The target was a DUF5615 family PIN-like protein from Actinomycetota, and the sequence used may be a single domain of it.

Target sequence: MNFLVDECLSPTIAAVLRNAGHDAVHVSVLGMAGQSDDAVMAAARVRNCVVVSADTDFGELLARTNAPLPSVVLYRGREVAPTVLAELLLANLDQFDQALEHGAIVVILDDRIRVRALPLGTDREQG

Starting minibinder sequence: QSELEQDAIFLFNVLIVELRALARMLREGADPEDFRRQLRRAIETYRRFRRALREYIAERAAQQ

Structure prediction before any mutation:
Amino acid sequence: MNFLVDECLSPTIAAVLRNAGHDAVHVSVLGMAGQSDDAVMAAARVRNCVVVSADTDFGELLARTNAPLPSVVLYRGREVAPTVLAELLLANLDQFDQALEHGAIVVILDDRIRVRALPLGTDREQG
Amino acid sequence: QSELEQDAIFLFNVLIVELRALARMLREGADPEDFRRQLRRAIETYRRFRRALREYIAERAAQQ
């Protein structure tokens, strides 16, 4: 699976994902440090990447634009070491990998995951 | 399947990752303060997992 790791997260996450056999890059490798969330989302669409971020702005952008892609993994748990965050993603990937392939936002919380299909449309509040 | 089942599986996977991190810290001689912090995380995750599992089992029993 192709991942684009956002600026707010460590490049180490991309490295751990690559070591697990995924095609993962951090936005800094693409020379995109400091670019807008819109630019990151556009790059992810072109590259067929899932965006991995902790910034809620990506979810808000998907809701506002009603976009069907890219998929987003949004980490909203408590702060953990970058290797732990990547391992949490990998350990649970089989639960939502098909959703990510078809367009989804996946929110990883402290004690659960929540998956919503894209486009969000006139979406229900997600609890 | 059910949200309770999904929550329990998620917490179990989190616990496994946290236990593996503790094992790495022991092998590498991690700073004692980092080890204590990670241990506290694992203990809290276990408590949440136990609660989620108990709720799932109760849900299954109520459906029989």
């Amino acid at each position: 699976m192709n991942f684009l790791v956002d600026e707010c997260l460590s490049p180490t996450i991309a490295a751990v994902l690559r070591n697990a056999g995924h095609d993962a890059v951090h936005v800094s490798v693409l020379g995109m440090a400091g670019q807008s969330d819109d630019a990151v989302m556009a790059a992810a669409r072109v590259r067929n990447c899932v965006v991995v971020s902790a910034d809620t702005d990506f979810g808000e952008l998907l809701a506002r634009t009603n976009a069907p892609l890219p998929s987003v993994v949004l980490y909203r748990g408590r702060e953990v070491a970058p290797t732990v965050l990547a391992e949490l993603l990998l350990a649970n990937l089989d639960q939502f990998d098909q959703a990510l392939e078809h367009g989804a936002i996946v929110v990883i919380l402290d004690d659960r995951i929540r998956v919503r299909a894209l486009p969000l449309g006139t979406d229900r509040e997600q609890g | 399947q059910s949200e309770l089942e999904q929550d329990a599986i998620f917490l179990f996977n989190v616990l496994i990752v946290e236990l593996r991190a503790l094992a790495r810290m022991l092998r590498e001689g991690a700073d004692p303060e980092d080890f204590r912090r990670q241990l506290r995380r694992a203990i809290e995750t276990y408590r949440r997992f136990r609660r989620a599992l108990r709720e799932y089992i109760a849900e299954r029993a109520a459906q029989q």

All structures and binding effects described here were computed rather than measured.

The first trial paired Asp7Glu with Ala21Lys and ranked far worse than the starting design, which remained the incumbent. Both positions lay in the binder's first helix, where Asp7 had formed a salt bridge with target Arg114 and Ala21 had grazed target Val84. The variant could not be placed reliably on the target. A long, charged lysine may have fitted poorly beside the valine, but its effect could not be separated from that of lengthening the acid.

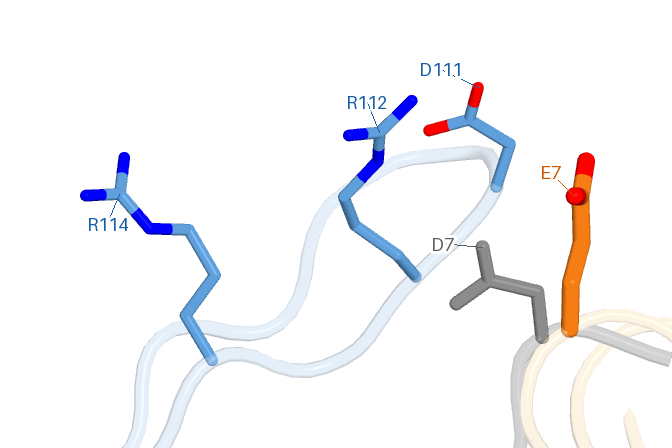
Asp7Glu near target Asp111, Arg112 and Arg114, with the old side chain in gray, the new one in orange and target residues in blue. Only one of the repeated predictions is pictured each time, with dashes for its possible hydrogen bonds; only those that persist from model to model count as bonds in the text.

Val14Ala, in trial 2, ranked better and became the incumbent. Val14, in the first helix, had rested against Leu88 on a target helix, whereas alanine only brushed it. Elsewhere, binder Asp7 gained a salt bridge with target Arg112. Removing the branched side chain may have let the helix settle more favorably, and alanine also suits helices better than valine does.

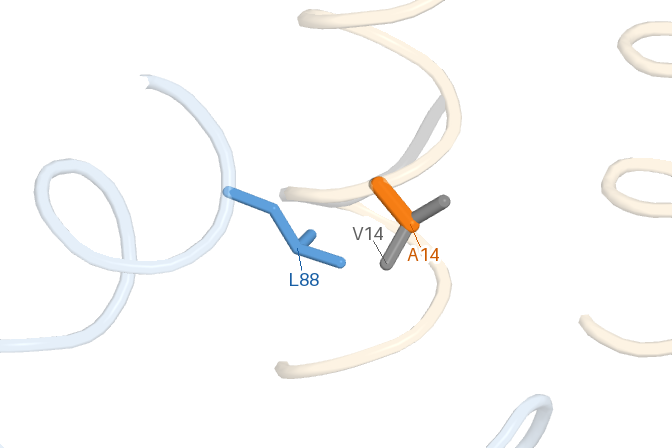
Val14Ala beside target Leu88.

Trial 3 combined Leu11His and Glu44Trp, for a large predicted loss. Binder Leu11 had lain against Asp111 in a target loop, and Glu44, in the binder's second helix, had formed a salt bridge with target Arg78. No dependable model of the complex emerged. Either the more polar ring at position 11 or the exchange of a complementary charge for a bulky indole could have been responsible.

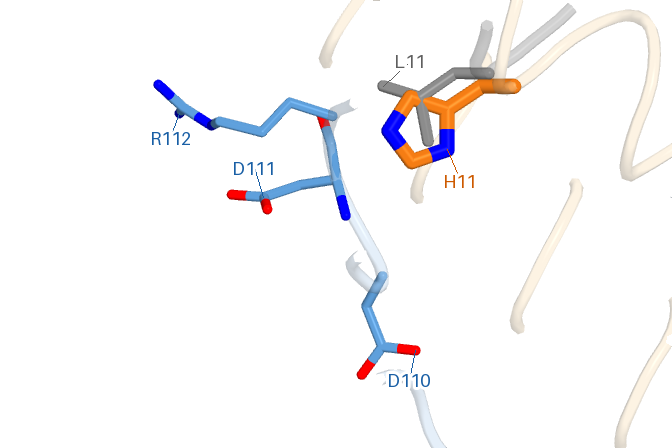
Leu11His near target Asp110, Asp111 and Arg112.

Phe10Lys with Ala14Thr ranked far worse in trial 4. The ring of Phe10, in the binder's first helix, had nestled among target Leu88, Asn92, Ile108, Asp111, Arg112 and Ile113, while Ala14 sat at the edge of Leu88. The variant's position on the target was uncertain. Lysine seemed a poor substitute in this partly hydrophobic site, although threonine's return of a branched side chain to position 14 may also have mattered.

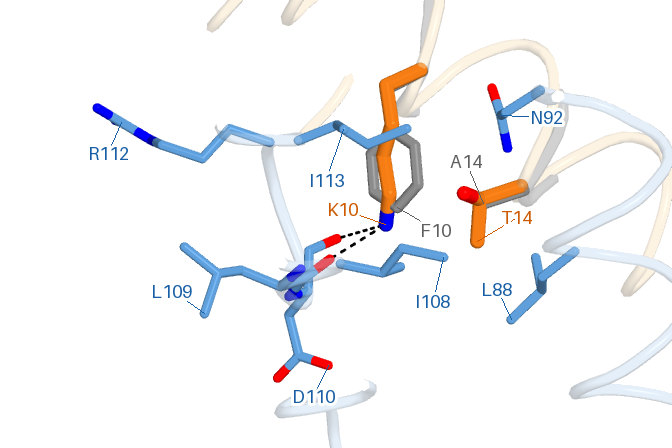
Phe10Lys and Ala14Thr with target Leu88, Asn92, Ile108, Arg112, Ile113 and nearby residues.

A large predicted loss followed Leu11Phe and Val17Met in trial 5. In the incumbent, Leu11 met target Asp111, and Val17, further along the first helix, sat against target Val84 and Glu87. Both replacements were hydrophobic but larger, and the pair yielded no trustworthy binding arrangement. Crowding was a plausible cause, though it could not be assigned to either position.

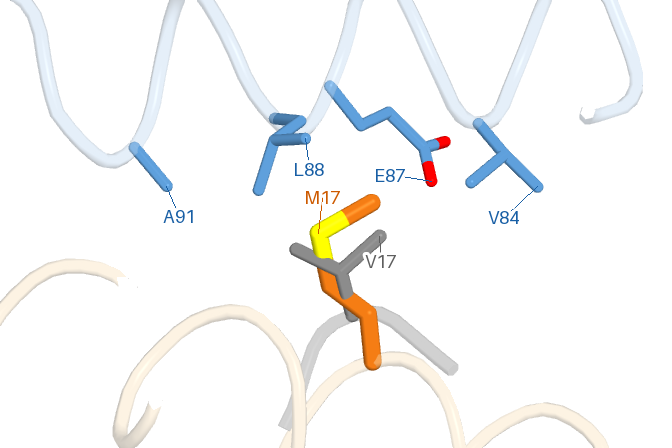
Val17Met facing target Val84, Glu87, Leu88 and Ala91.

Trial 6 tested Ile9Thr, which left the ranking essentially unchanged and was not carried forward. Both isoleucine and threonine made only glancing contact with target Gln95. This first-helix position appeared to lie on the rim of the interface, where a smaller, more polar side chain made little difference.

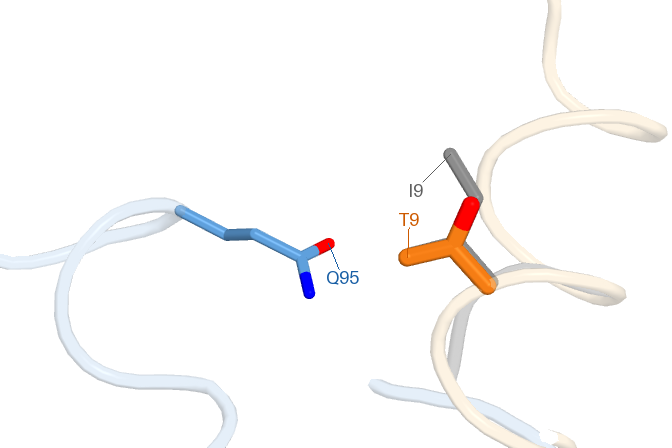
Ile9Thr beside target Gln95.

Phe10Trp ranked worse in trial 7. Tryptophan kept most of phenylalanine's neighbors, including target Leu88, Ile108 and Ile113, and added a hydrogen bond to the backbone of target Leu109, but it no longer lay against Asp111. Binder Asp7 also lost its salt bridge with target Arg112, while binder Glu3 came to rest against target Arg114. The site seemed to accept the larger ring only through a rearrangement that cost more than the new hydrogen bond supplied.

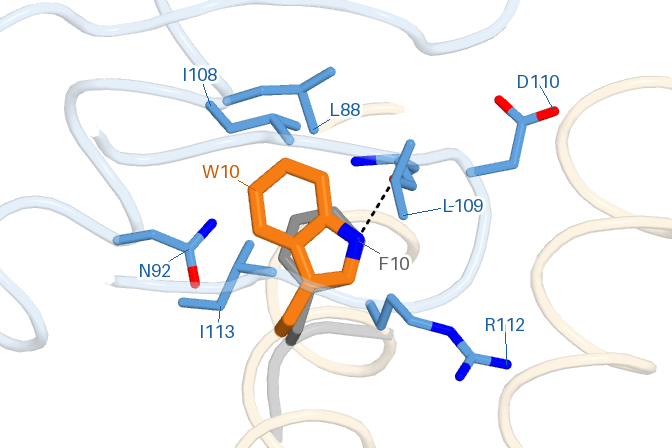
Phe10Trp among target Leu88, Asn92, Ile108, Leu109, Ile113 and nearby residues.

In trial 8, Phe10Ile and Ala14Trp together ranked far worse. The mutations removed the flat ring from the site around target Ile108 and Ile113 and put a very large one where alanine had just reached target Leu88. The complex could not be modelled with any assurance. Moving the bulk one turn along the binder's helix may have left a gap at one position and a clash at the other.

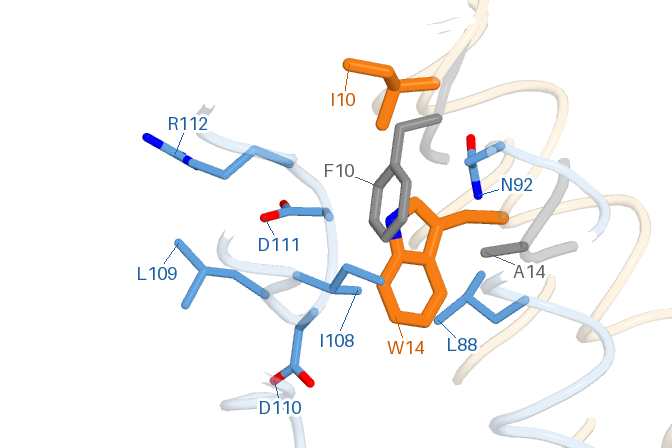
Phe10Ile and Ala14Trp with target Leu88, Asn92, Ile108 and the stretch from Leu109 to Arg112.

Arg41Tyr brought a large predicted gain in trial 9 and joined Ala14 in the new incumbent. Arg41, in the binder's second helix, had touched target Val80 and hydrogen-bonded to the backbone of Glu79, but it also held a positive charge close to target Arg78. Tyrosine kept the Val80 and Glu79 contacts, lay against Arg78 and added a backbone hydrogen bond with it. The gain probably came from replacing charge repulsion with a neutral ring, a good partner for an arginine side chain.

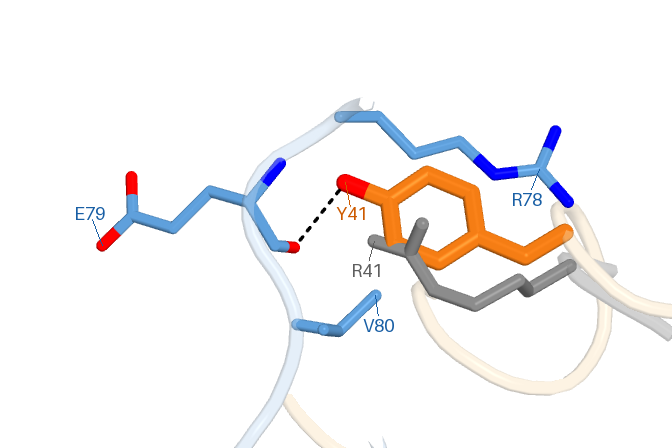
Arg41Tyr against target Arg78, Glu79 and Val80.

Trial 10, Arg37Ala with Arg40Glu, ranked far worse. In the binder's second helix, Arg37 had only skimmed target Glu79 and Arg40 had no lasting partner on the target; neither replacement made a persistent contact. The larger changes appeared elsewhere. Binder Phe10 picked up contact with target Leu88 as binder Val17 lost it, and target Arg78 lost both its salt bridge with Glu18 and its backbone hydrogen bond with Tyr41. The altered surface charge may have shifted how the binder sat.

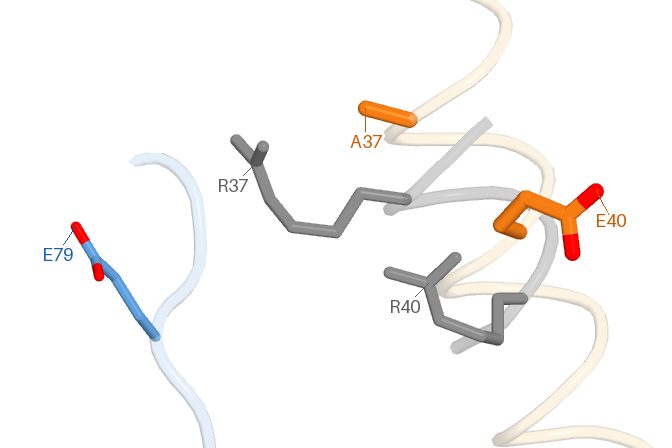
Arg37Ala and Arg40Glu near target Glu79.

With Asp7Gln and Ala14Asn, trial 11 ranked better, and both mutations entered the incumbent alongside Tyr41. Gln7 gave up aspartate's close contact and salt bridge with target Arg112 for a hydrogen bond to the backbone of target Asp111. Asn14 sat more fully against target Leu88 than alanine had and hydrogen-bonded to target Asn92, while binder Val17 lost touch with target Val84. Neutral amides seemed well matched to these polar groups, but neither mutation was tested alone, so the credit belonged to the pair.

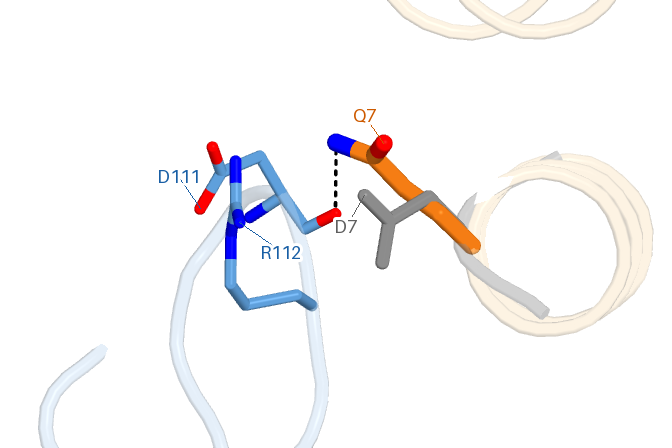
Asp7Gln near target Asp111 and Arg112.

Trial 12 tried Arg37Ala alone, and the result was a large predicted loss. The arginine's faint contact with target Glu79 disappeared, with no other evident change, so the contacts did not explain the size of the effect. Longer-range attraction to the glutamate or support for the binder's own fold were possibilities. The result suggested that this mutation could have accounted for the loss in trial 10 without Arg40Glu.

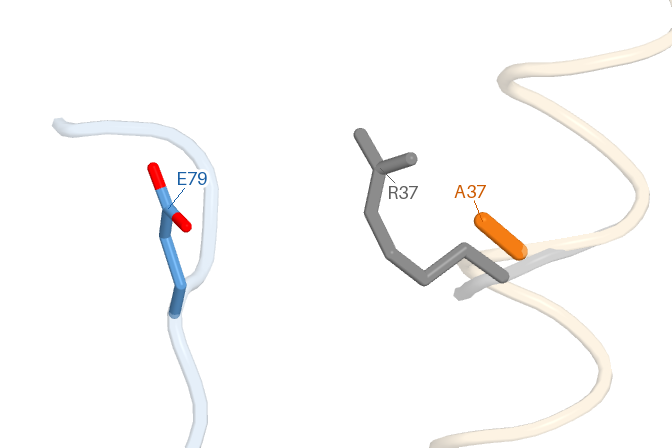
Arg37Ala near target Glu79.

Glu18Asp and Arg24Ile, both in the first helix, ranked far worse in trial 13. The shorter Asp18 still formed a salt bridge with target Arg78, but Ile24 offered nothing in place of arginine's salt bridge with target Glu87. Arg78 also lost its salt bridge with binder Glu44 and its backbone hydrogen bond with Tyr41, and it was no longer close to the like-charged binder Arg48. The shorter acid may have drawn Arg78 away from the second helix, although the missing Glu87 pairing could equally have explained the result.

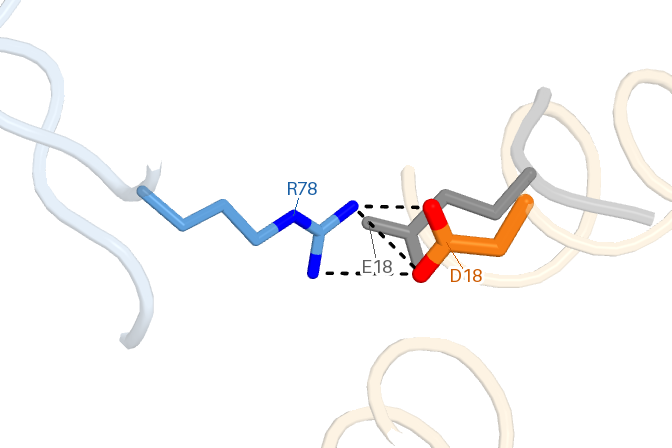
Glu18Asp beside target Arg78.

Trial 14 made Val17Ala and Glu44Leu, at a large predicted cost. Binder Val17 had fitted against target Glu87 and Leu88, and binder Glu44 had paired with target Arg78. The prediction did not settle on a credible complex. The variant had less hydrophobic bulk facing the target helix and less negative charge facing the arginine, and either change might have been enough.

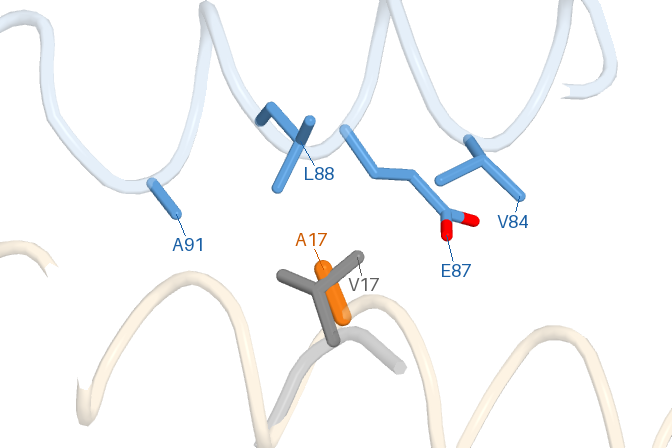
Val17Ala facing target Val84, Glu87, Leu88 and Ala91.

The reversion Tyr41Arg ranked far worse in trial 15. Arginine still reached target Val80, but it lost tyrosine's snug contact with Arg78 and the hydrogen bonds involving the backbone at Arg78 and Glu79, and it brought positive charge back beside Arg78. That target residue also lost its salt bridge with binder Glu18, though it was no longer near binder Arg48. The outcome mirrored trial 9 and supported the view that this loop favored a neutral ring over another positive charge.

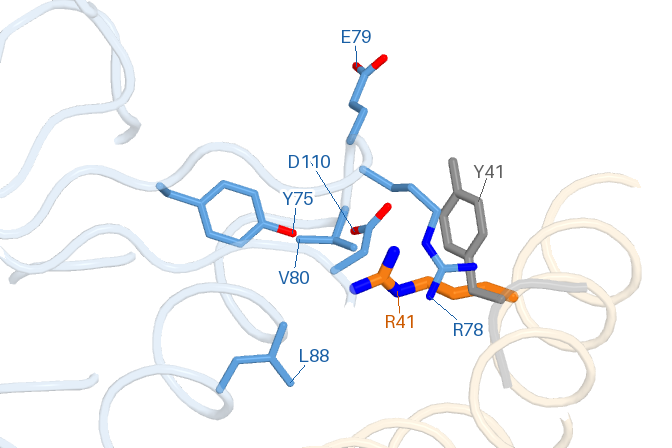
Tyr41Arg with target Tyr75, Arg78, Glu79, Val80, Leu88 and Asp110.

Val17Ile, trial 16, produced a large predicted loss. Isoleucine kept valine's contacts with target Glu87 and Leu88 and extended to Ala91, so no missing interaction explained the drop. The space between the binder and target helices may have been too tight for an extra carbon. That would also fit the methionine of trial 5, although that variant carried a second mutation.

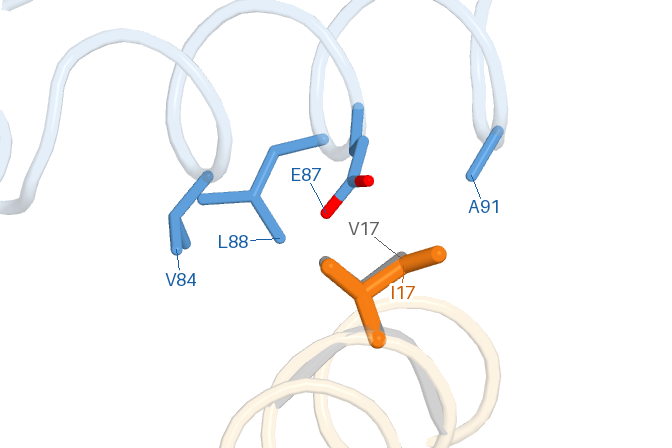
Val17Ile facing target Val84, Glu87, Leu88 and Ala91.

In trial 17, Phe10Asn ranked far worse. Phenylalanine had filled the site lined by target Asn92, Ile108, Asp111, Arg112 and Ile113, whereas asparagine left those contacts behind and hydrogen-bonded to target Gln95. Binder Arg48 also lost a salt bridge with target Asp110. A small polar side chain apparently could not replace the ring's broad contact. Taken with the tryptophan result, this pointed to a site that was selective for both size and hydrophobic character.

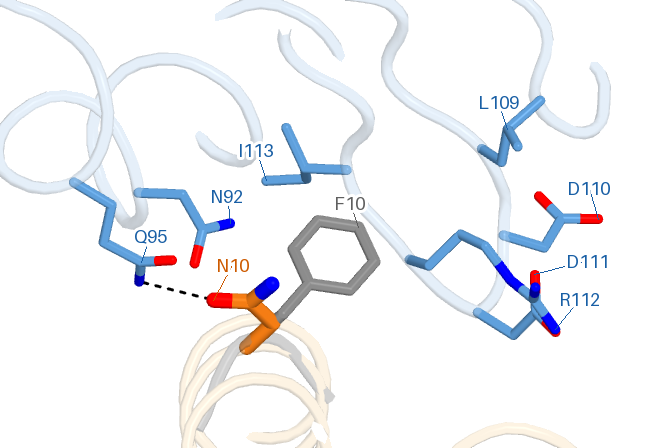
Phe10Asn with target Asn92, Gln95 and the stretch from Leu109 to Ile113.

Combining Phe10Ala with Arg37Glu in trial 18 led to a large predicted loss. Alanine removed the ring that had reached target Ile108 and Ile113, and glutamate reversed the charge of a binder residue lying near target Glu79. No convincing bound structure was obtained. An unfilled site and repulsion between acids were both plausible causes, and each position had already proved sensitive when mutated alone.

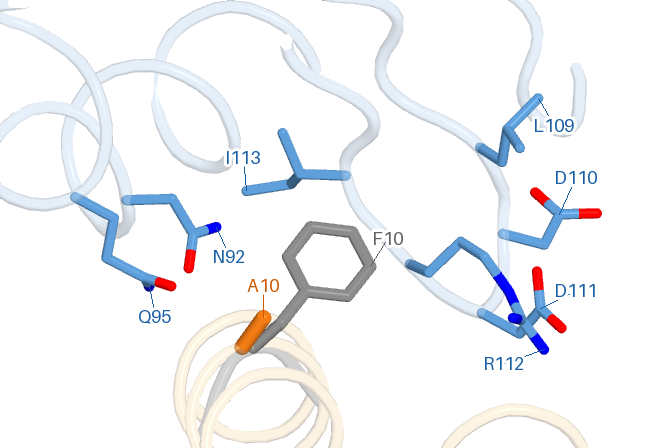
Phe10Ala, laid onto the incumbent's pose, with target Asn92, Gln95 and the stretch from Leu109 to Ile113.

Glu18Val with Tyr41Met ranked far worse in trial 19. Val18 lacked glutamate's salt bridge with target Arg78 and found no other stable partner. Met41 retained only the contact with target Val80, losing tyrosine's interactions with Arg78 and Glu79. Binder Glu44 and Thr45 also lost their salt bridge and hydrogen bond with Arg78, and binder Arg48 parted from target Asp110. Hydrophobic chains without an acid or a ring seemed unable to hold the network around Arg78 together, though each mutation's share was unknown.

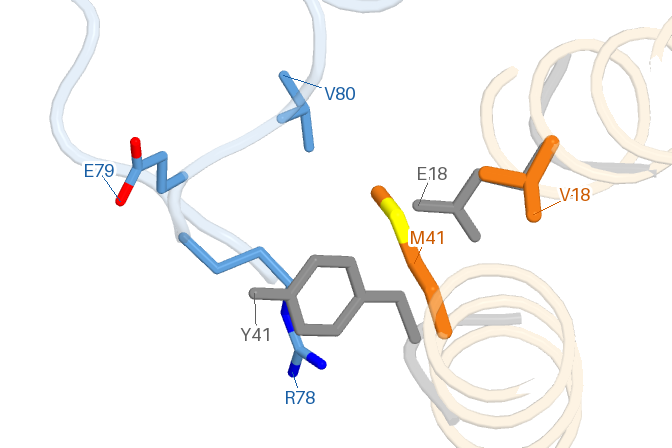
Tyr41Met and Glu18Val near target Arg78, Glu79 and Val80.

The best design overall was the incumbent from trial 11, which differed from the start by Asp7Gln, Val14Asn and Arg41Tyr. It ranked far better than the starting design, and its interface was predicted with confidence.

Final minibinder sequence: QSELEQQAIFLFNNLIVELRALARMLREGADPEDFRRQLRYAIETYRRFRRALREYIAERAAQQ

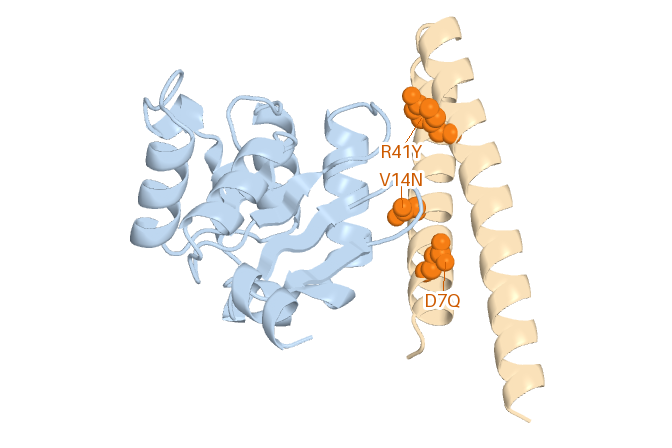
The whole final complex, with the target in pale blue, the binder in pale orange and the side chains that differ from the start as orange spheres.

On the binder's first helix, the predictions favored phenylalanine at position 10, in the site around target Ile108 and Ile113, and a compact valine at position 17, against target Glu87 and Leu88. Glutamine at 7 and asparagine at 14 were favored as a pair, hydrogen-bonding to the target's Asp111 backbone and Asn92. Binder Leu11 covered target Asp111, Asn13 hydrogen-bonded to target Asn92 and the Ala91 backbone, and Arg24 paired with target Glu87, although none of these binder residues was tested alone. Position 9 tolerated threonine.

Around target Arg78, the predictions favored tyrosine at binder position 41, supported in the model by the acids Glu18 and Glu44 and a hydrogen bond from Thr45. Binder Arg48 paired with target Asp110 despite lying near Arg78, and binder Arg37 was worth keeping despite its slight contact. The changes to avoid, by these predictions, were a positive charge at 41, a larger ring or small polar side chain at 10, extra bulk at 17 and removal of Arg37. Variants that altered the acids facing Arg78 also ranked far worse, though always in company with another mutation.